# Fitting a helical minibinder to a ferredoxin-type domain

A protein surface that mixes exposed hydrophobic side chains with polar groups poses a problem of fit: a binder has to cover the greasy parts closely without burying charges or hydrogen-bonding groups that have no partner. The site considered here, on a 2Fe-2S ferredoxin-type domain-containing protein from Spirochaetaceae, was of this kind, with aromatic rings, methionines and arginines spread largely over loops. All structures and binding effects described here were computed, not measured.

Target sequence: MLIEFVLNDEPTSVEVPAYKRLADVLREGFNLTGLRSACGKGYCGLCTVVLNEELVYSCMIPVFQIRGKSVQTIEGYAETEGFNDVFEGFKEAGVHLCDYCAPTRTLTTGILLDRYVRPDARQIEEILSSVKCNCTPYETLKKGILLTSQIRQKRLKS

Starting binder, 64 residues: PGPVERQLAFDLEVLEEIKRHFPKHAAMIDRVMEELRRDPKNSNKILMKFWLENMHILDHPENQ

Folding the sequences together gives this model.
Amino acid sequence: MLIEFVLNDEPTSVEVPAYKRLADVLREGFNLTGLRSACGKGYCGLCTVVLNEELVYSCMIPVFQIRGKSVQTIEGYAETEGFNDVFEGFKEAGVHLCDYCAPTRTLTTGILLDRYVRPDARQIEEILSSVKCNCTPYETLKKGILLTSQIRQKRLKS
Amino acid sequence: PGPVERQLAFDLEVLEEIKRHFPKHAAMIDRVMEELRRDPKNSNKILMKFWLENMHILDHPENQ
Repeated sequence: MLIEFVLNDEPTSVEVPAYKRLADVLREGFNLTGLRSACGKGYCGLCTVVLNEELVYSCMIPVFQIRGKSVQTIEGYAETEGFNDVFEGFKEAGVHLCDYCAPTRTLTTGILLDRYVRPDARQIEEILSSVKCNCTPYETLKKGILLTSQIRQKRLKS
Repeated sequence: PGPVERQLAFDLEVLEEIKRHFPKHAAMIDRVMEELRRDPKNSNKILMKFWLENMHILDHPENQ
């Protein structure tokens, strides 16, 4: 099946079986390896991407469902000022991510703050619990999100 | 037809094709197809929930 969509702001297409996992198409068909694939059952969250405006587990999306939609991965997000905010906020907080979760934690933090520049405790908990990785303590990750929020607020005021 | 009707028609057509490749799961796929017909404006939410629970059925494209 030929599937037309937008990938990281660029119109594109792929010809694959309609039921192929989006995670596999992105990694294998487009070499987007910043997207991790670990559990394959919607648990670990390391396959998270943006579909239109929603964070989704790409391993739980058959590729036919992206037709005519926009997909953003960490590779696309890395081109944005929002990414720089997260990079600096995590650095300032002392957040040390493992190579496996770093793309996903960065993307999900960035998208959270695009939606809620001053997130409340529940919104932070939802984002942090969506990714299962114990490399960094919860309180350090929360501090990273809050410092990123401050950096972004300051940047948006200028 | 409008955008919602075109999306419904596309989703049902692909789900029929998937059902042919996975006949063991036909009843489950028929159930979600009925859900889509009843509430096509919420098709993305319906399908996201369905796949979150059932995506594993697509790991084996041939009958077993």

In the starting model, the binder's first helix lay against target M1, Y19, F64 and R67. Its third helix covered the target stretch from M60 to Q65 and formed a salt bridge with target R21. Each candidate was made from the current lead, initially this design, and compared with it. Mutations always refer to the binder.

## The third helix and its flanks

The first candidate was L15->F/N44->R/L47->I/P61->A. Binder N44 had hydrogen-bonded to target K69 and L47 had rested on target Q65, while L15 and P61 only grazed target F64 and Y19, respectively. With these mutations applied, binding was predicted to weaken greatly. The pose shifted: I47 met target F64 and A61 met target Y19, but F15 and R44 found no steady partner. The first helix gained contacts with target M1 and A18, while binder I18 and W51 both left target F64 and W51 lost its hydrogen bond to target Q65. Those losses may have outweighed the gains, though no single mutation could be blamed.

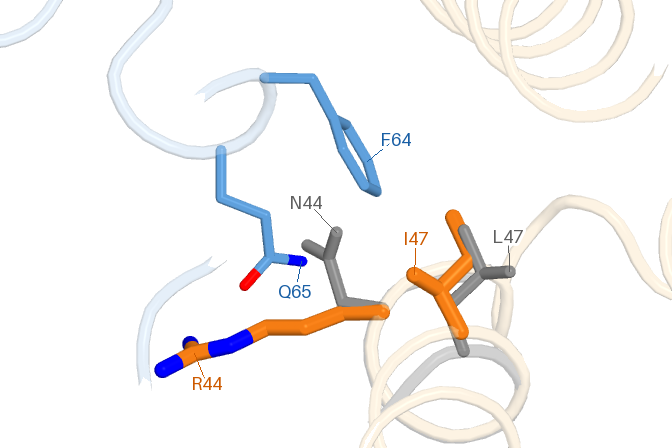
L47->I and N44->R near target F64 and Q65, with the old binder laid onto the new pose; old side chains are gray, new ones orange and target residues blue. These views use one predicted model apiece and draw its polar contacts as dashes; a bond that most other predictions lack is treated as absent in the text.

M55->L altered a third-helix residue that lay against target R21, M60, I61 and P62. Predicted affinity fell far below that of the current lead. No reliable bound arrangement emerged. Leucine is about as large and hydrophobic as methionine, so shape was the likelier problem: a branched side chain may not follow a surface that a flexible, unbranched one can.

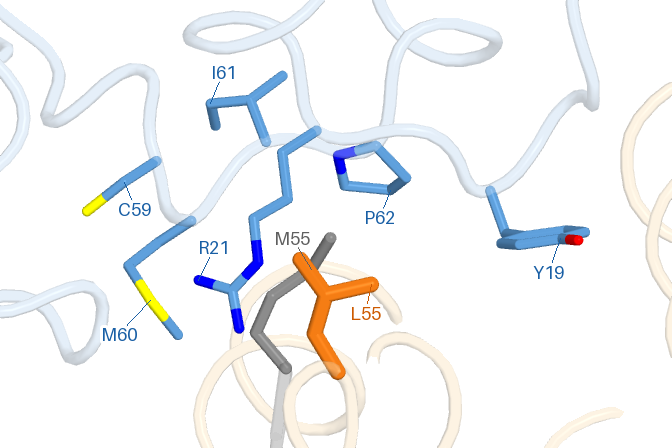
M55->L with target Y19, R21 and the C59 to P62 stretch.

L52->Y replaced a leucine that sat on target M60, a helical turn from binder M55. By the model's reckoning, this variant was a weaker binder than the lead. The tyrosine kept target M60 and also reached target G42. Extra contact was thus no guarantee of improvement, perhaps because the larger ring fitted less comfortably than leucine.

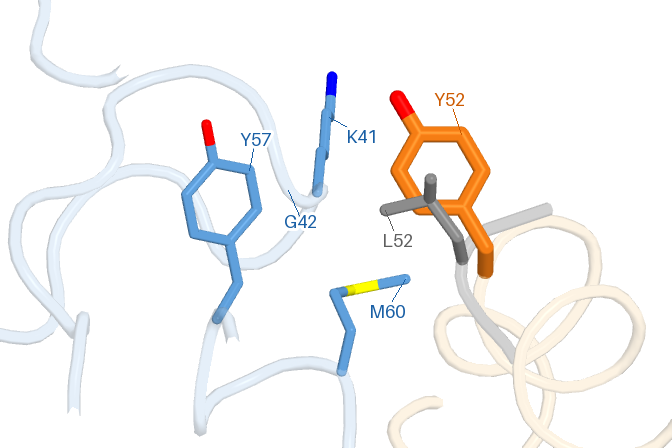
L52->Y with target K41, G42, Y57 and M60.

M55->I returned to the methionine spanning target R21 and M60 to P62. The substitution was expected to loosen binding considerably. Isoleucine still touched target R21 and M60 but no longer reached I61 or P62. Together with the leucine result, this suggested that methionine's reach and flexibility mattered more than hydrophobicity alone.

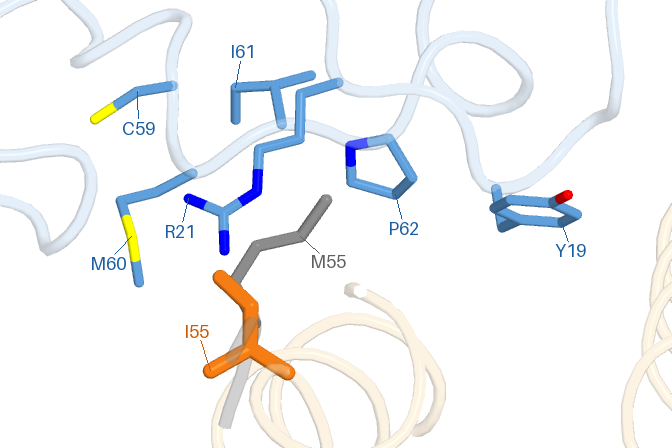
M55->I with target Y19, R21 and the C59 to P62 stretch.

## Around target Y19 and F64

D11->K/I18->L/N44->I/H56->G touched both binding helices. Binder I18 had bridged target Y19 and F64, and N44 had bonded to target K69; D11 and H56 merely brushed target F64 and R21, respectively. Computed affinity declined steeply, and the model could not place the binder with confidence. Isoleucine cannot make asparagine's side-chain hydrogen bond, and glycine tends to destabilize helices, but these possible costs could not be separated.

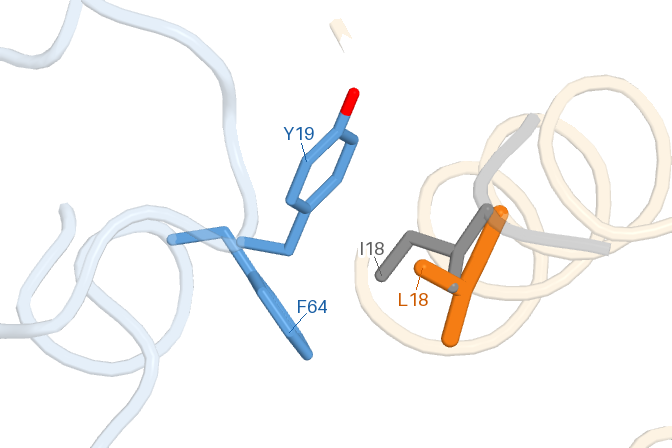
I18->L with target Y19 and F64.

F22->V shortened a residue in the loop after the first helix, where the phenyl ring had leaned on target Y19. The model judged the variant a weaker binder than the lead. Valine made no lasting contact with the target, probably because it was too short to cover the tyrosine ring.

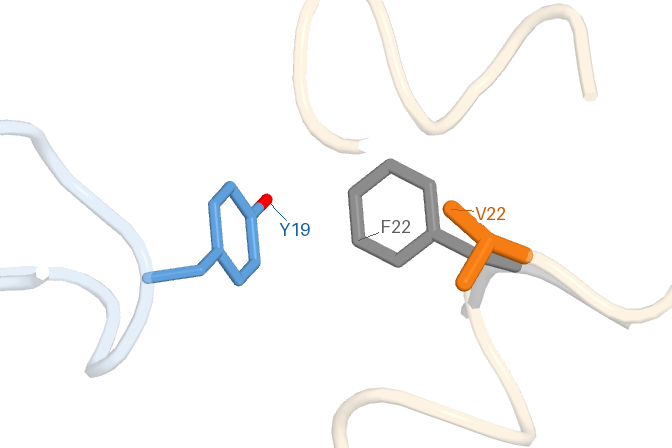
F22->V with target Y19.

L15->Y/N44->S/L47->I/D59->E changed the binder's salt-bridge partner for target R21, D59, along with N44 at target K69, L47 at target Q65 and L15 at the fringe of target F64. The predicted result was much weaker binding, with no dependable pose. Glutamate preserves the charge but carries it farther out, and serine is shorter than asparagine. Either could have upset a polar pairing, as could the hydrophobic changes beside them.

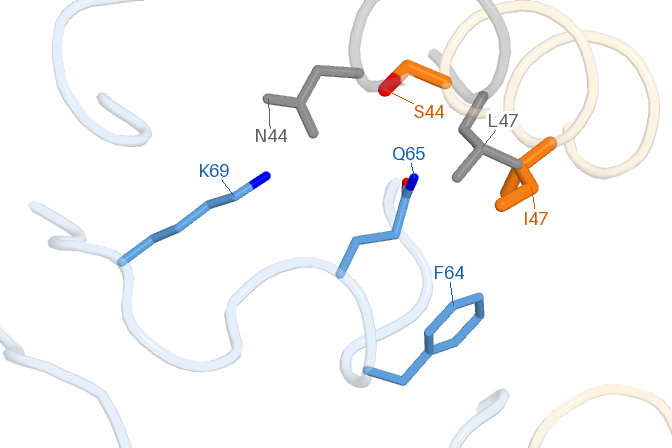
L47->I and N44->S with target F64, Q65 and K69.

In I18->M/R20->E/A27->D/M48->F, two of the original residues lay at the interface: binder I18 against target Y19 and F64, and M48 against target V56. R20 and A27 had no regular partner. The affinity prediction dropped sharply, and the complex became too uncertain to interpret. Reshaped hydrophobic contacts and added negative charge were both possible causes.

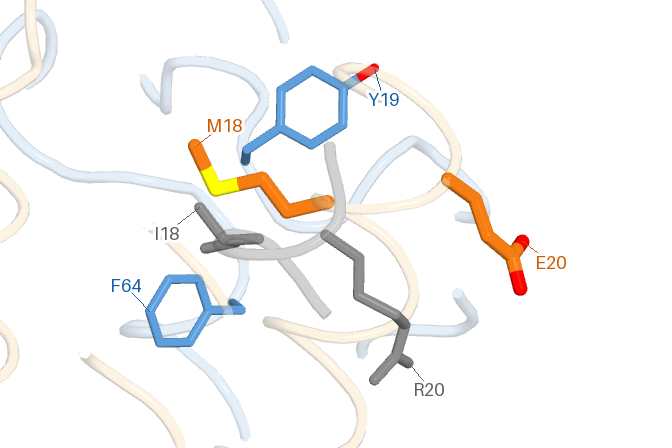
I18->M and R20->E with target Y19 and F64.

L58->I moved the branch point of a third-helix side chain that rested on target Y19. In the model, this variant bound less well than the lead. I58 still touched target Y19, so the contacts did not explain the decline. Branching next to the backbone may have suited the helix less well.

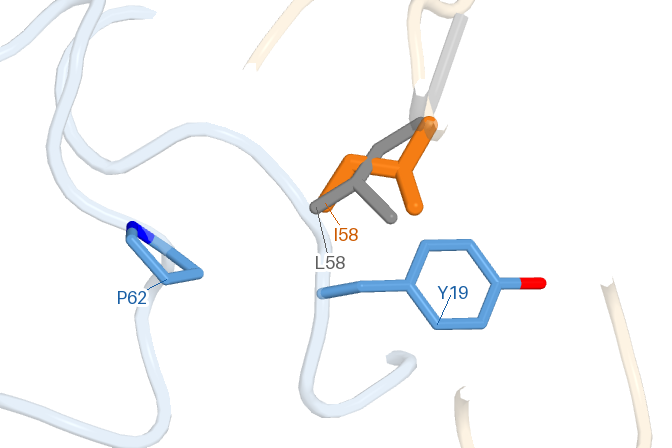
L58->I with target Y19 and P62.

F22->Y/L52->I/M55->I/L58->P altered binder F22 and L58, both on target Y19, together with L52 on target M60 and M55 across target R21 and M60 to P62. Binding was expected to suffer badly, and no trustworthy pose was found. M55->I had already been very costly alone, and a proline in the third helix probably added backbone strain.

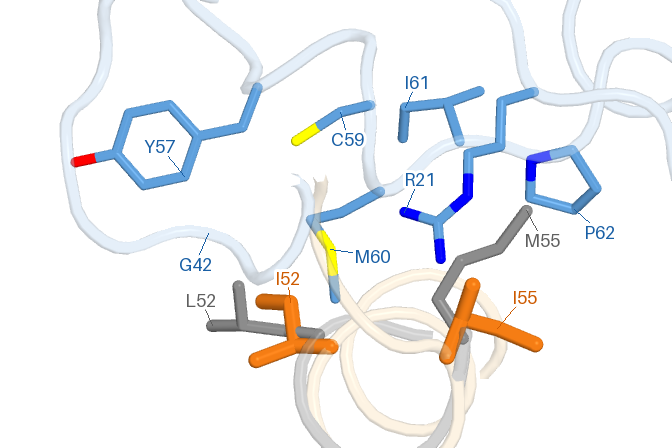
M55->I and L52->I with target R21, G42, Y57 and C59 to P62, the variant laid onto the earlier design's pose.

## The target's M60 to R67 stretch and neighboring R21

W51->F replaced a third-helix tryptophan that covered target P62 and F64 and hydrogen-bonded to target Q65. Predicted affinity declined from the lead. Phenylalanine retained both packing partners but, lacking the indole NH, lost the hydrogen bond. Binder L47 also moved from target Q65 to F64, and binder I18 lost target F64. The position seemed to benefit from tryptophan's larger ring, its donor group, or both.

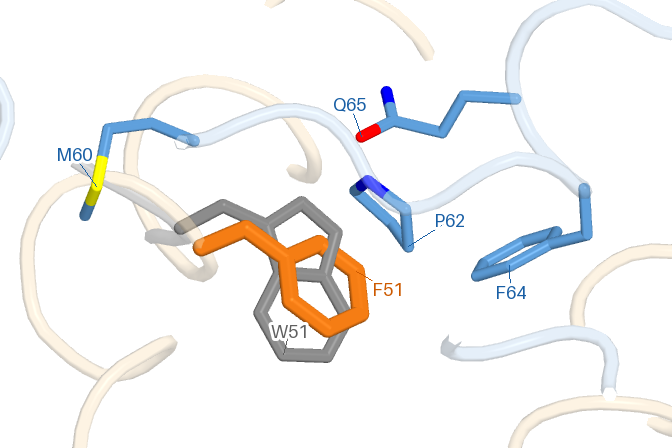
W51->F with target M60, P62, F64 and Q65.

F10->L/F22->G/L47->Y/M48->I changed a set of hydrophobic contacts. Binder F10 had nestled among target M1, F64 and R67, while F22, L47 and M48 met target Y19, Q65 and V56, respectively. The model rated this a far weaker binder and gave it no convincing placement. Removing the ring at position 22 echoed F22->V, although the other mutations could also have contributed.

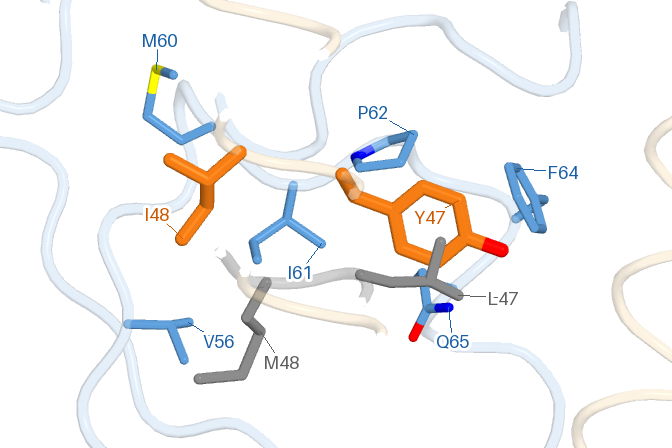
L47->Y and M48->I with target V56, M60 to P62, F64 and Q65.

H56->R changed a third-helix residue that only skimmed target R21. With this mutation, binding was predicted to weaken. The new arginine remained just as marginal a contact. Repulsion from target R21 was a plausible reason, though the contacts alone did not show it.

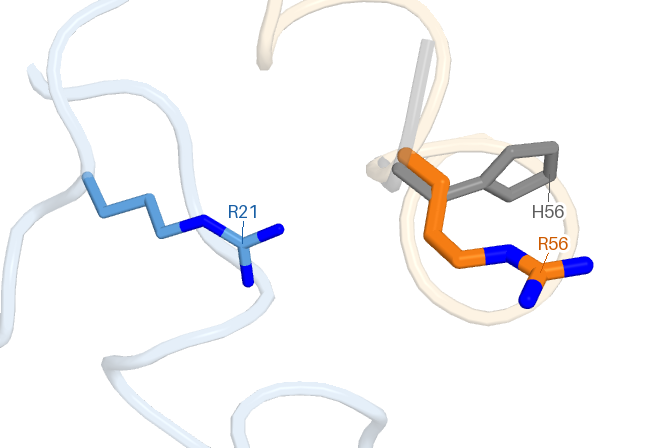
H56->R with target R21.

## The rim of the interface

H21->D/L36->M/K45->A/N63->D involved residues with little hold on the target. Binder H21, at the end of the first helix, grazed target Y19, and the others had no steady contact. Computed affinity rose far above that of the lead, and this candidate became the current lead with all four mutations carried forward.

D21 both hydrogen-bonded to and lay against target Y19, while the other new residues stayed out of contact. The pose shifted, bringing binder F10, E13 and V14 onto target I3, M1 and A18, respectively. The contacts of binder I18 with target F64, N44 with target K69 and L47 with target Q65 were lost. A carboxylate is a good acceptor for a tyrosine hydroxyl, which made D21 an attractive explanation. It was never tested alone, however, and the set also made the binder more negative overall.

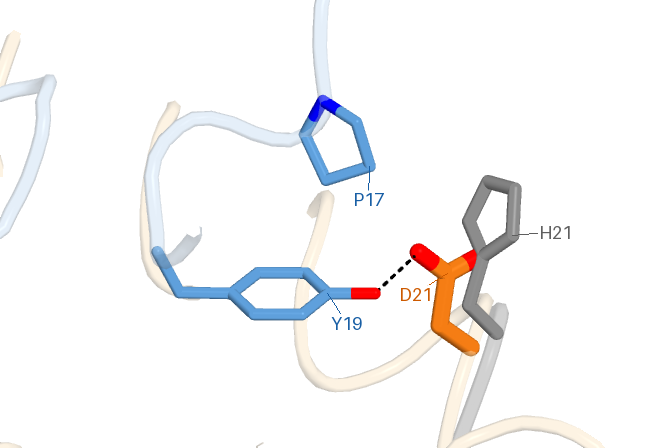
H21->D with target P17 and Y19, the old binder laid onto the new pose.

L52->A trimmed a leucine that, in the new pose, only just reached target M60. By the model's reckoning, the variant was much weaker than the current lead. Alanine still brushed target M60, but the pose moved again. The recently gained contacts of binder F10, E13 and V14 disappeared, N44 and L47 returned to target K69 and Q65, and binder D11 settled on target F64. Since tyrosine had also fared worse here, a medium-sized hydrophobic residue may have been needed to support the binder's shape or orientation.

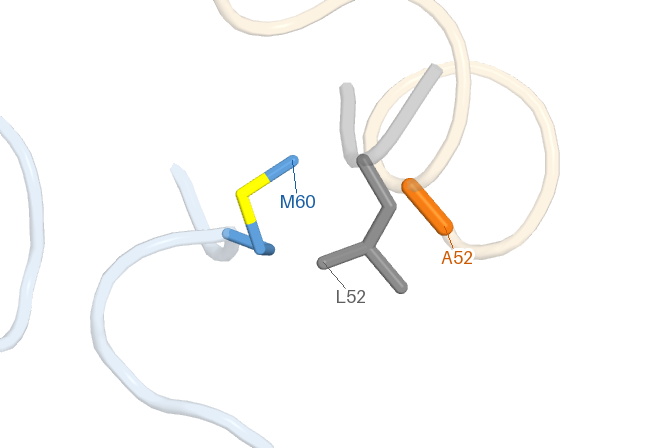
L52->A with target M60, the old binder laid onto the new pose.

L15->A shortened a first-helix residue that had no steady target contact in the current lead. Binding was predicted to strengthen, and the mutation was kept. A15 did not touch the target either, and the only contact change was that binder M48 left target F64, which did not explain the gain. Alanine favors helices and may have eased the binder's own packing. The bulkier F15 and Y15 had appeared only alongside other mutations, so they gave little independent evidence.

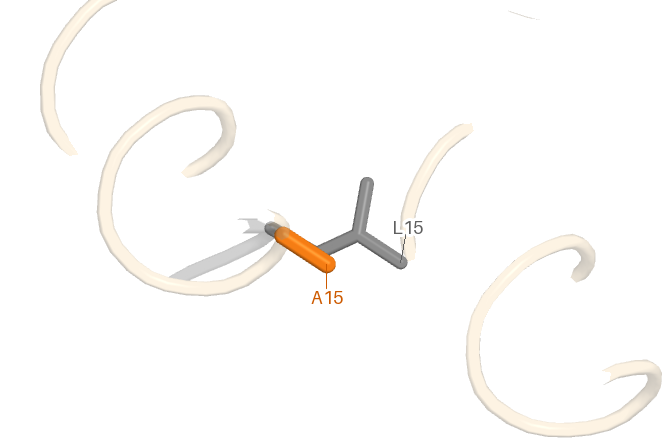
L15->A, with no target residue close enough to be drawn.

## What the predictions favor at this site

The best design overall was the start plus L15->A/H21->D/L36->M/K45->A/N63->D. It was predicted to bind far better than the start, with a confidently modelled interface.

Final binder: PGPVERQLAFDLEVAEEIKRDFPKHAAMIDRVMEEMRRDPKNSNAILMKFWLENMHILDHPEDQ

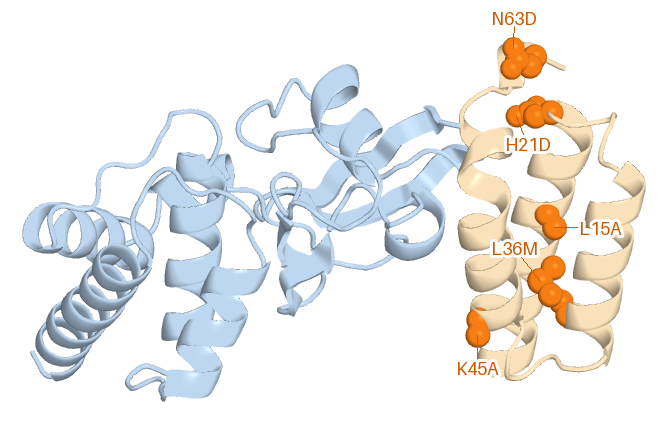
The whole final complex, with the target pale blue, the binder pale orange and side chains that differ from the start as orange spheres.

The predictions favored hydrophobic cover for target F64 and Y19, edged with polar partners. On the first helix, binder F10 lay against target M1, I3, F64 and R67, V14 against target M1, A18 and F64, and E17 hydrogen-bonded to the backbone of target M1 and A18, though none was varied alone. Target Y19 was surrounded by binder I18, the ring of F22, which outperformed valine, and the hydrogen-bonding D21.

On the third helix, the predictions favored tryptophan at 51. In the final model it spanned target Y19, R21, M60 to P62 and F64, and its hydrogen bond went to the backbone of target Y19. Binder L47 covered target F64, M48 met target P62 and Q65, N44 bonded to target Q65, and acidic D59 paired with target R21. Unbranched methionine was preferred at 55 and leucine at 58, although both were tested only on the starting design. Away from direct contact, the predictions favored leucine at 52 and a small residue at 15.

The changes to avoid, by these predictions, were branched replacements at binder position 55, isoleucine at 58, smaller side chains at 22 or 51, a much larger or smaller one at 52, and arginine at 56 beside target R21. Every candidate that changed several established contacts at once was predicted to bind far worse, while both gains came from residues that had little or no contact with the target.